Client: My target is a putative XRE family transcriptional regulator from Streptococcus, or possibly one domain of it: MALDQFVAERIQTLRKDFHLTQEQLAEAAGLDVSSIAKIERGERSNIKVNTLEKIVDAFGLSMSTFFQQHVHDKDENASNDLSFEKFQKTLLRLSPEKRKEYLKLFEAIVNVESMQY

The starting design is a 93-residue minibinder: GKEELRRRLEEIFDMVKAAWADKTMPAAEKEREAFRIMRRLAALSPALQRYSRDPEIRRLFGAVIMRITLLVEKLDRVSRAEDRRTGRGPGSR

Structure prediction before any mutation:
Amino acid sequence: MALDQFVAERIQTLRKDFHLTQEQLAEAAGLDVSSIAKIERGERSNIKVNTLEKIVDAFGLSMSTFFQQHVHDKDENASNDLSFEKFQKTLLRLSPEKRKEYLKLFEAIVNVESMQY
Amino acid sequence: GKEELRRRLEEIFDMVKAAWADKTMPAAEKEREAFRIMRRLAALSPALQRYSRDPEIRRLFGAVIMRITLLVEKLDRVSRAEDRRTGRGPGSR
């Protein structure tokens, strides 16, 4: 069946789950807005692998995870886990000084339990 | 309660969207805004834990984290591009 239809529907679902407009996703992926719109409408039957990789990377996914149909159906924790994984990967690419600053703030967001007792 | 947390998360979400969309704000100012946003999230941490199993709260929190992450990536790209224009990139020494 149509791989391009699966791709279109999965991208739209993920984008809406993260409350992104097509323009915002395009900017995050380094693509034109028209590219996202055409892909989501199913109008691009020969999406380049590099284009798809940019979109998938913008969501913090691997290609294998992106093609799994049941990720969002099975796991209520999945969106938080993806967001945290993407954040961690992003920190690793930053300078050590910026990584330390962002990590300190992130730990404050998630580590209240260690502080309460 | 939950409605106050949702409202606060929506405010934070809007702050990230505004920083993301603003094409005139300098990158240094956007980075200050990203830190400010994360500190506001940290202040919400007890409520986030209290409602950690609520599907609406979890989805909104994940969306906020993802949007902050994408902003940080954008700022890093801008910083690298500025380094190239000023000759601080590869081969500038």
């Amino acid at each position: 069946m149509a791989l391009d239809q699966f791709v279109a529907e999965r991208i739209q679902t993920l984008r809406k789950d993260f409350h992104l407009t097509q323009e915002q996703l395009a900017e995050a992926a380094g693509l034109d807005v028209s590219s996202i719109a055409k892909i989501e409408r199913g109008e691009r039957s020969n999406i380049k692998v590099n284009t798809l990789e940019k979109i998938v990377d913008a969501f913090g996914l691997s290609m294998s995870t992106f093609f799994q149909q049941h990720v969002h159906d099975k796991d209520e924790n999945a969106s938080n886990d993806l967001s945290f994984e993407k954040f961690q990967k992003t920190l690793l690419r930053l300078s050590p000084e910026k990584r330390k600053e962002y990590l300190k703030l992130f730990e404050a967001i998630v580590n209240v339990e260690s502080m309460q007792y | 309660g939950k409605e106050e947390l949702r409202r606060r998360l929506e405010e934070i979400f809007d702050m990230v969207k505004a920083a993301w969309a603003d094409k005139t704000m300098p990158a240094a100012e956007k980075e200050r805004e990203a830190f400010r946003i994360m500190r506001r999230l940290a202040a919400l941490s007890p409520a986030l834990q209290r409602y950690s199993r609520d599907p609406e709260i979890r989805r909104l929190f994940g969306a906020v984290i993802m949007r902050i992450t994408l902003l940080v990536e954008k700022l890093d790209r801008v910083s690298r591009a500025e380094d190239r224009r000023t000759g601080r990139g590869p081969g500038s020494r």

Where do they meet?

Consultant: The site is mostly helical. Binder helix 2 lies against a hydrophobic patch that includes target Y102, L105 and I109. Helix 3 runs past target F18, S83, K86 and T90, and helix 1 reaches target H19 and E27. All structures and binding effects discussed here are computed, and none is measured.

Client: True or false: with Q49R, the binder no longer binds as well as the starting design.

Consultant: False; it is predicted to bind about as well. Q49, in helix 2, rests against target V112, while arginine lies against neighboring N111. Trading one contact for another seems to matter little, and the starting design stays.

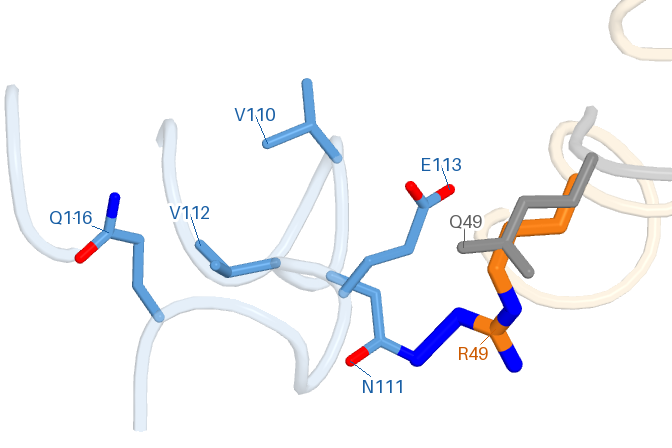
Q49R near target N111 and V112, with the old side chain gray, the new one orange and target residues blue. Throughout, dashed lines are the polar contacts of just the one model drawn; a bond that most other predictions lack is treated as absent in the text.

Client: If R58T went into the binder, would the complex be more or less stable?

Consultant: About equally stable, by prediction. R58, in helix 3, packs against target N77 and hydrogen bonds to it. The shorter threonine only grazes target N77 and N80, which suggests that arginine's contacts are dispensable. The mutation is not kept.

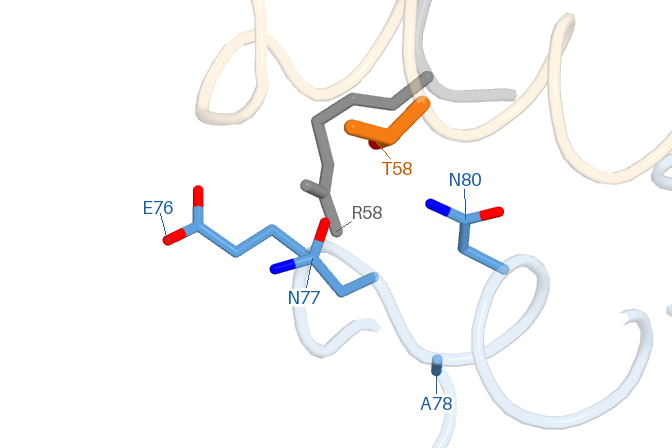
R58T beside target E76, N77 and N80.

Client: Is G62S deleterious to binding?

Consultant: No, it is predicted to be neutral. The backbone of G62, in helix 3, hydrogen bonds to target S83. Serine bonds to S83 too, and also to the backbone of target S79 and N80. However, packing is lost between binder E31 and target K98, and between binder I65 and target F84, perhaps cancelling the gain. Glycine stays.

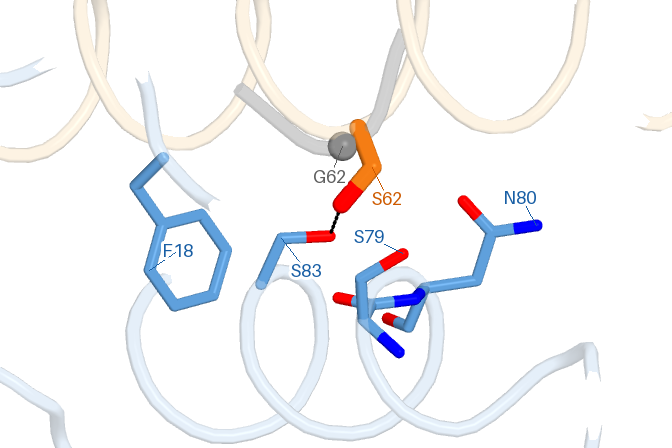
G62S among target S79, N80 and S83.

Client: Could Q49M+V72L weaken the interaction?

Consultant: Yes, the pair is predicted to weaken it. Originally Q49 touches target V112, and V72, in helix 3, sits against target L94 and Y102. The variant cannot be placed reliably on the target, so there are no new contacts to explain the loss. Neither mutation can be blamed alone, and both are dropped.

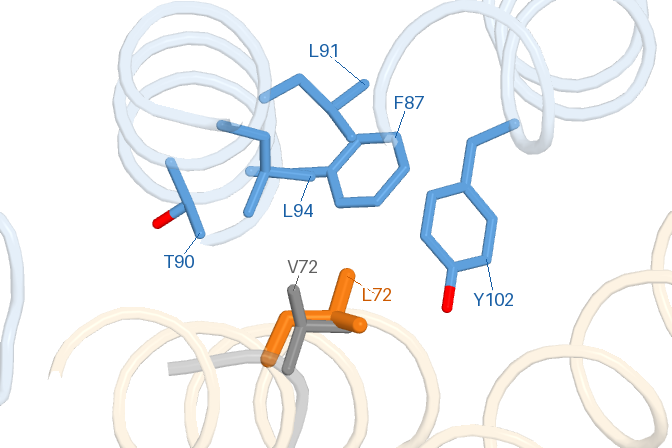
V72L, one mutation of the pair, near target L94 and Y102.

Client: Does V72I compromise recognition of the target?

Consultant: No, predicted recognition improves. Isoleucine keeps the contacts with target L94 and Y102. Elsewhere binder I65 gains packing against target F106, while binder E73 loses touch with target T90. Isoleucine branches close to the backbone like valine but has an extra carbon, so it may fill this hydrophobic space better. This variant becomes the best design so far.

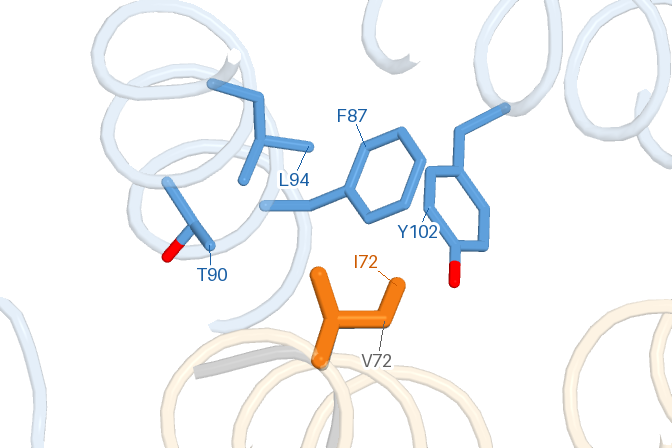
V72I with target F87, T90, L94 and Y102.

Client: What is the impact of G62V on that design's binding strength?

Consultant: Predicted binding strength decreases. In this design G62 lightly brushes target F18, N80 and S83. Valine packs against F18, but binder R58 loses a backbone hydrogen bond to target N80, and binder M66 loses contact with target S83. Since serine is tolerated, valine's branched bulk probably crowds a close approach between the helices. Glycine is retained.

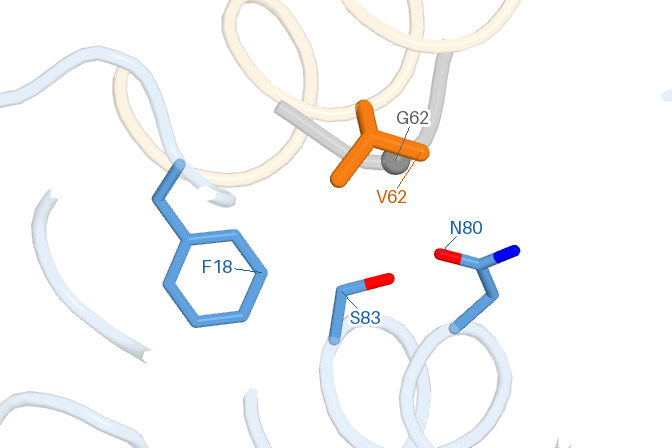
G62V facing target F18, N80 and S83.

Client: True or false: with E73K, the binder no longer binds as well as the best design so far.

Consultant: True, it is predicted to bind far less well. E73, in helix 3, forms salt bridges with target K86 and R93, although it also lies near the negative target D57. The lysine variant has no dependable modelled arrangement and is discarded. A positive charge here would presumably turn those bridges into repulsion.

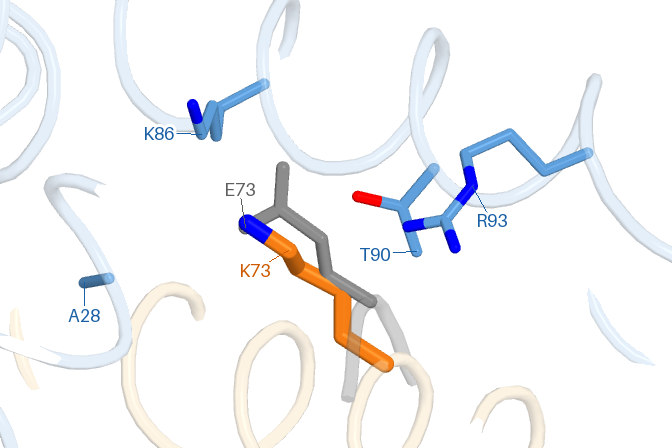
E73K near target K86, T90 and R93.

Client: Would L41E make the complex more or less stable?

Consultant: Much less stable, according to the prediction. L41, in helix 2, makes a hydrophobic contact with target I109. With glutamate, no convincing complex emerges. The likely cost is pulling a charged group out of water and setting it against a nonpolar side chain. Leucine stays.

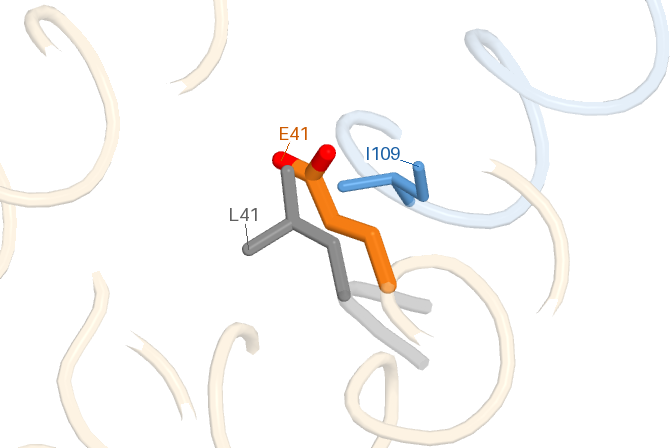
L41E opposite target I109.

Client: Is A34M deleterious to binding?

Consultant: No, its computed effect is neutral. A34, in helix 2, hardly reaches target Y102, whereas the longer methionine lies against it. Binder E73 regains its contacts with target T90, but binder M38 loses target F106. The changes may offset each other, and the mutation is not carried forward.

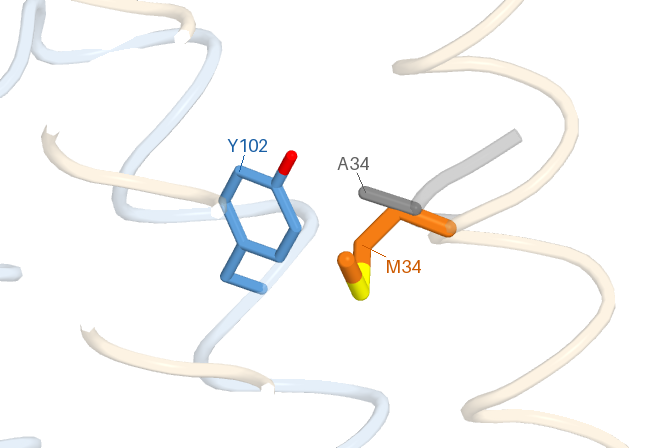
A34M next to target Y102.

Client: Could L70F weaken the interaction?

Consultant: Unlikely; it is expected to stay similar. Leucine and phenylalanine at this helix 3 position both cover target L20 and A28, so the patch appears to accept either hydrophobic shape. Binder E73 picks up a hydrogen bond to target T90, while binder W20 loses one to target E27. Leucine remains.

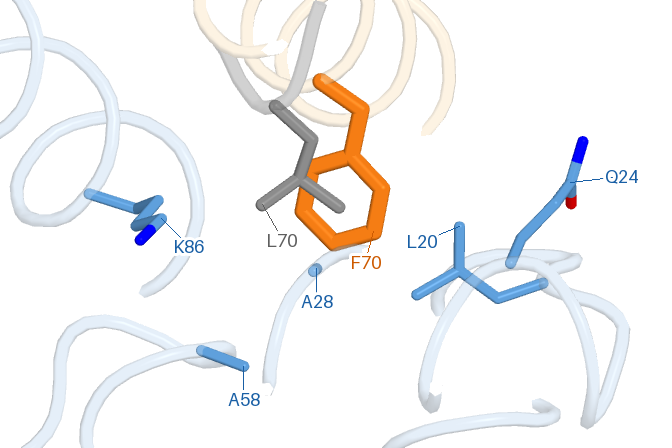
L70F with target L20, Q24 and A28.

Client: Does A42L compromise recognition?

Consultant: No, modelled recognition is essentially unaffected. In the best design so far, A42 of helix 2 touches target A108, and leucine reaches target I109 as well. There seems to be room for a larger nonpolar group but little reward, so alanine stays.

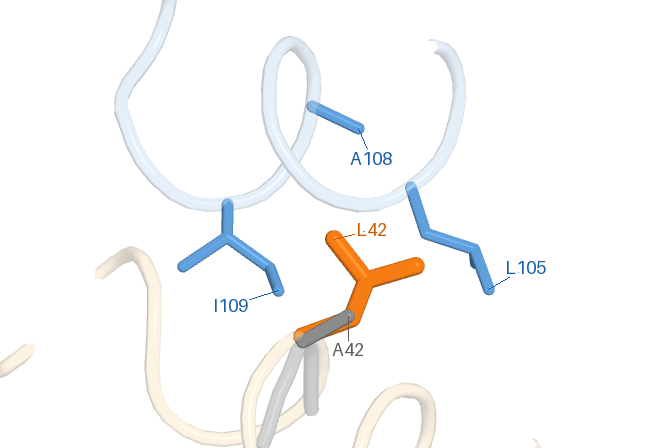
A42L alongside target L105, A108 and I109.

Client: Identify the impact of Q49R on binding strength, now with V72I present.

Consultant: Predicted binding strength is again about unchanged. Here Q49 only skims target V110 and N111. Arginine hydrogen bonds to the backbone of N111 and leans on target V112. Such contacts may barely repay the cost of ordering a long, flexible side chain. Glutamine is kept.

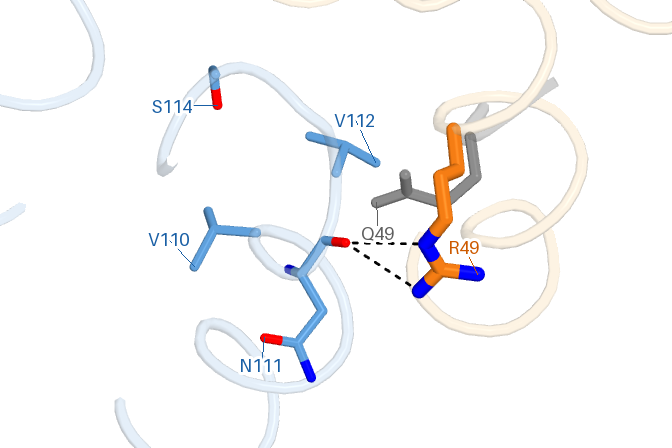
Q49R near target V110, N111, V112 and S114.

Client: True or false: with E31K+F61W, the binder no longer binds as well.

Consultant: True, predicted binding is weaker. E31, in helix 2, has a salt bridge to target K98, and lysine pairs with target E101 instead. F61, in helix 3, nestles against target F84, I109 and V110; tryptophan keeps F84 but otherwise shifts to target V112 and E113.

Binder Q49 and S52 gain contacts near the target's C-terminus, while binder M38 and S45 both lose target I109. That loosening around I109 may be the cost, though the two mutations' effects cannot be separated. Neither is kept.

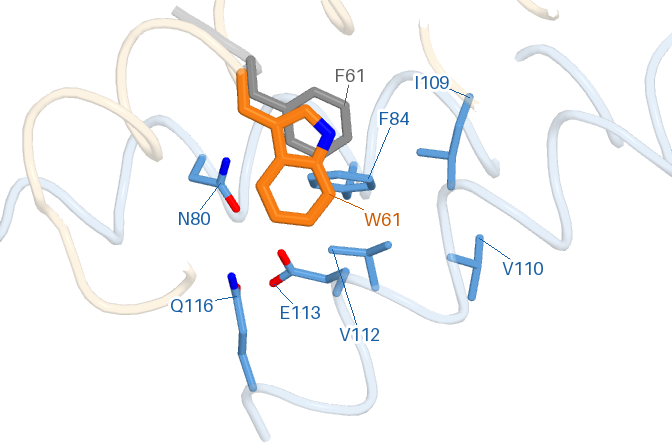
F61W, one mutation of the pair, among target F84, I109, V110, V112 and E113.

Client: If E73N went in, would the complex be more or less stable?

Consultant: Far less stable, by prediction. Asparagine is shorter than glutamate and uncharged, so it cannot replace the salt bridges to target K86 and R93, and the binder's placement becomes uncertain. Together with E73K, this suggests that the negative charge itself matters, beyond simply avoiding repulsion. E73 stays.

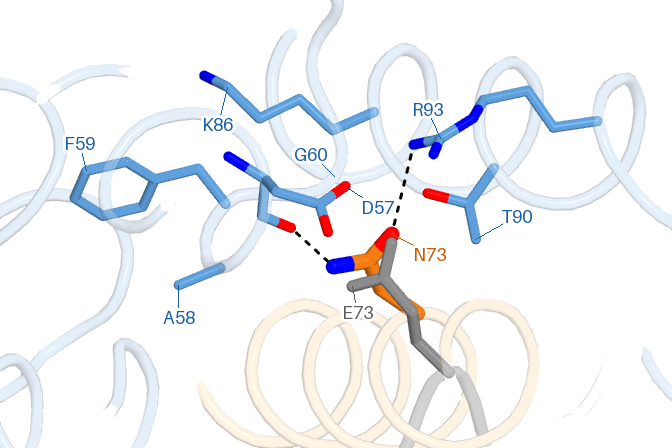
E73N with target D57, K86, T90 and R93.

Client: Is I72W deleterious to binding?

Consultant: Yes, it is predicted to be strongly deleterious. I72 fits against target L94 and Y102, while the tryptophan variant yields no trustworthy bound structure. Its large, rigid rings probably overfill a space that suits isoleucine, which is retained.

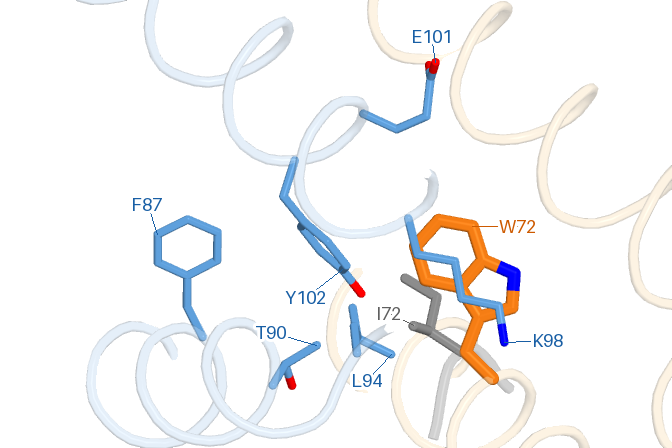
I72W amid target F87, L94, K98 and Y102.

Client: Could W20V weaken the interaction?

Consultant: Yes, weaker binding is expected. W20, in helix 1, lies against target E27 and hydrogen bonds to it. Valine makes no lasting contact with the target, and binder I65 also loses target F106. Tryptophan's reach and ring NH, both absent from valine, seem useful here, so it stays.

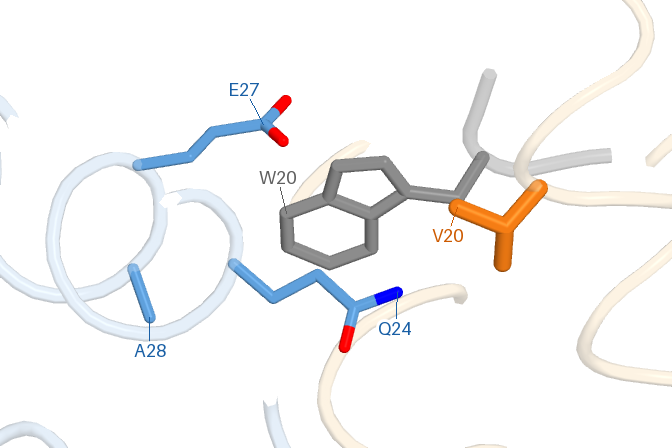
W20V near target Q24, E27 and A28.

Client: Does R58N+R67N compromise recognition?

Consultant: No, predicted recognition improves greatly. Both positions are in helix 3. R58 hydrogen bonds to target N77 and, through its backbone, to target N80; asparagine keeps both partners. R67 bonds to target Q24 and the backbone of target H19, whereas N67 bonds to the backbone of target F18.

Binder W20, G62 and E73 gain contacts with target Q24, N80 and T90 respectively, though binder I65 loses target F106. Shorter polar side chains may let the helix settle more snugly, but neither mutation can take the credit alone. Both join V72I in the best design so far.

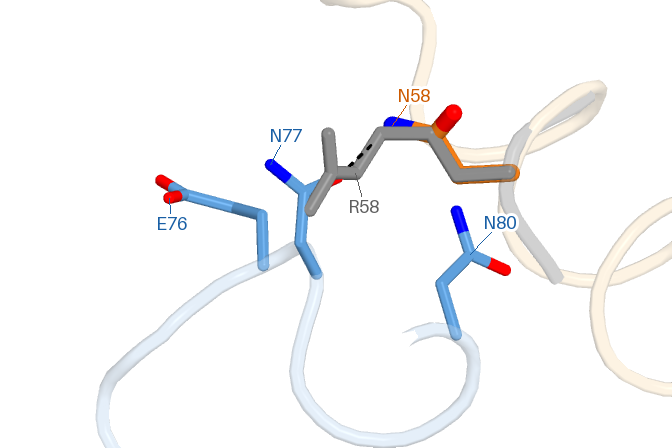
R58N, one mutation of the pair, beside target E76, N77 and N80.

Client: How does N67M affect that design's binding strength?

Consultant: Computed binding strength decreases. Methionine rests against target Q24 but gives up the hydrogen bond to the backbone of target F18. Binder W20 gains target A28, while binder E73 loses its packing against target T90 and sits near the like charge of target D57. A short hydrogen-bonding side chain appears to suit this position better, and N67 remains.

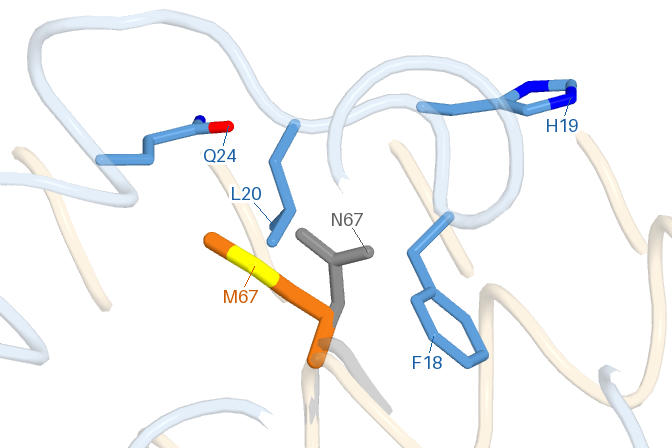
N67M with target F18, H19, L20 and Q24.

Client: True or false: with L75I, the binder no longer binds as well as the best design so far.

Consultant: False; it is predicted to bind better. L75, in helix 3, has no persistent target contact, and isoleucine only just reaches target Y102, which hardly explains the gain. The effect may be indirect: hydrogen bonds appear from binder E31, G62 and N67 to target Y102, S83 and Q24 respectively, while those from binder S45 to target A108 and binder N58 to target N80 disappear. The mutation is carried forward.

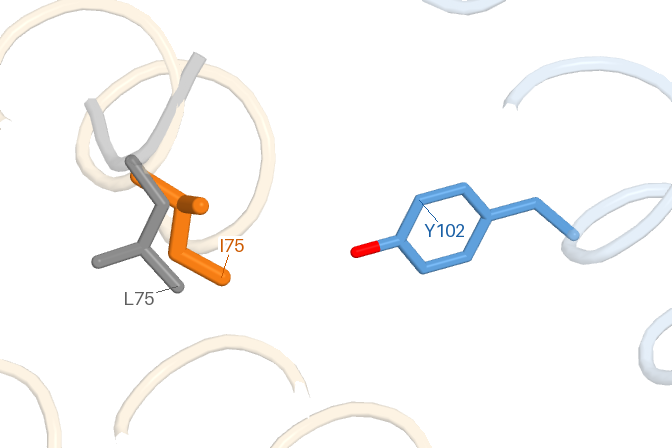
L75I near target Y102.

Client: Which design ranks best overall?

Consultant: The one carrying R58N+R67N+V72I+L75I. It is predicted to bind far better than the start, and its interface is modelled with confidence. Its sequence is: GKEELRRRLEEIFDMVKAAWADKTMPAAEKEREAFRIMRRLAALSPALQRYSRDPEINRLFGAVIMNITLLIEKIDRVSRAEDRRTGRGPGSR

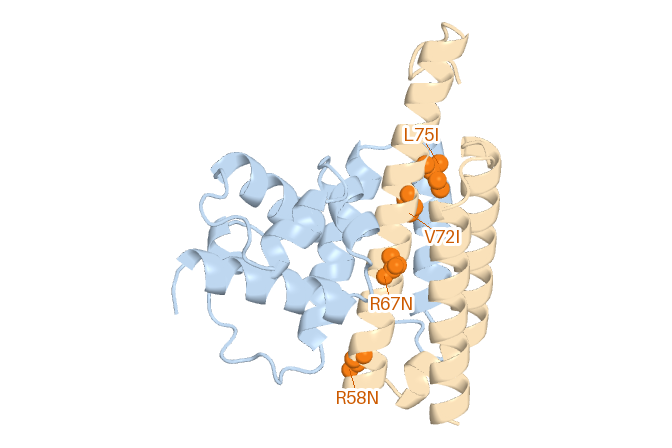
The whole final complex, with the target pale blue, the binder pale orange and the side chains changed by R58N+R67N+V72I+L75I as orange spheres.

Client: So what does this target want from a binder?

Consultant: The predictions favor a hydrophobic center with well-placed polar groups around it. Binder F35, M38, L41, F61 and I65 cover the target surface formed by F84, F87, Y102, L105, F106 and I109, though of these binder positions only L41 is varied alone. Isoleucine is the preferred side chain among those tried at binder positions 72 and 75.

Around that center, they favor a negative charge at binder 73 for target K86 and R93, tryptophan at binder 20 for target E27, and the pair of asparagines at binder 58 and 67. Binder position 62 does best small, as glycine or serine. Positions 34, 42, 49 and 70 of the binder each accept a larger side chain with no clear benefit, so added contacts alone do not promise better predicted binding.

The changes to avoid in the binder, on these predictions, are above all removing or reversing the charge at 73, putting an acid at 41 and placing a bulky ring at 72. Valine at 20 or 62 and methionine in place of N67 are also disfavored, as are the combinations Q49M+V72L and E31K+F61W.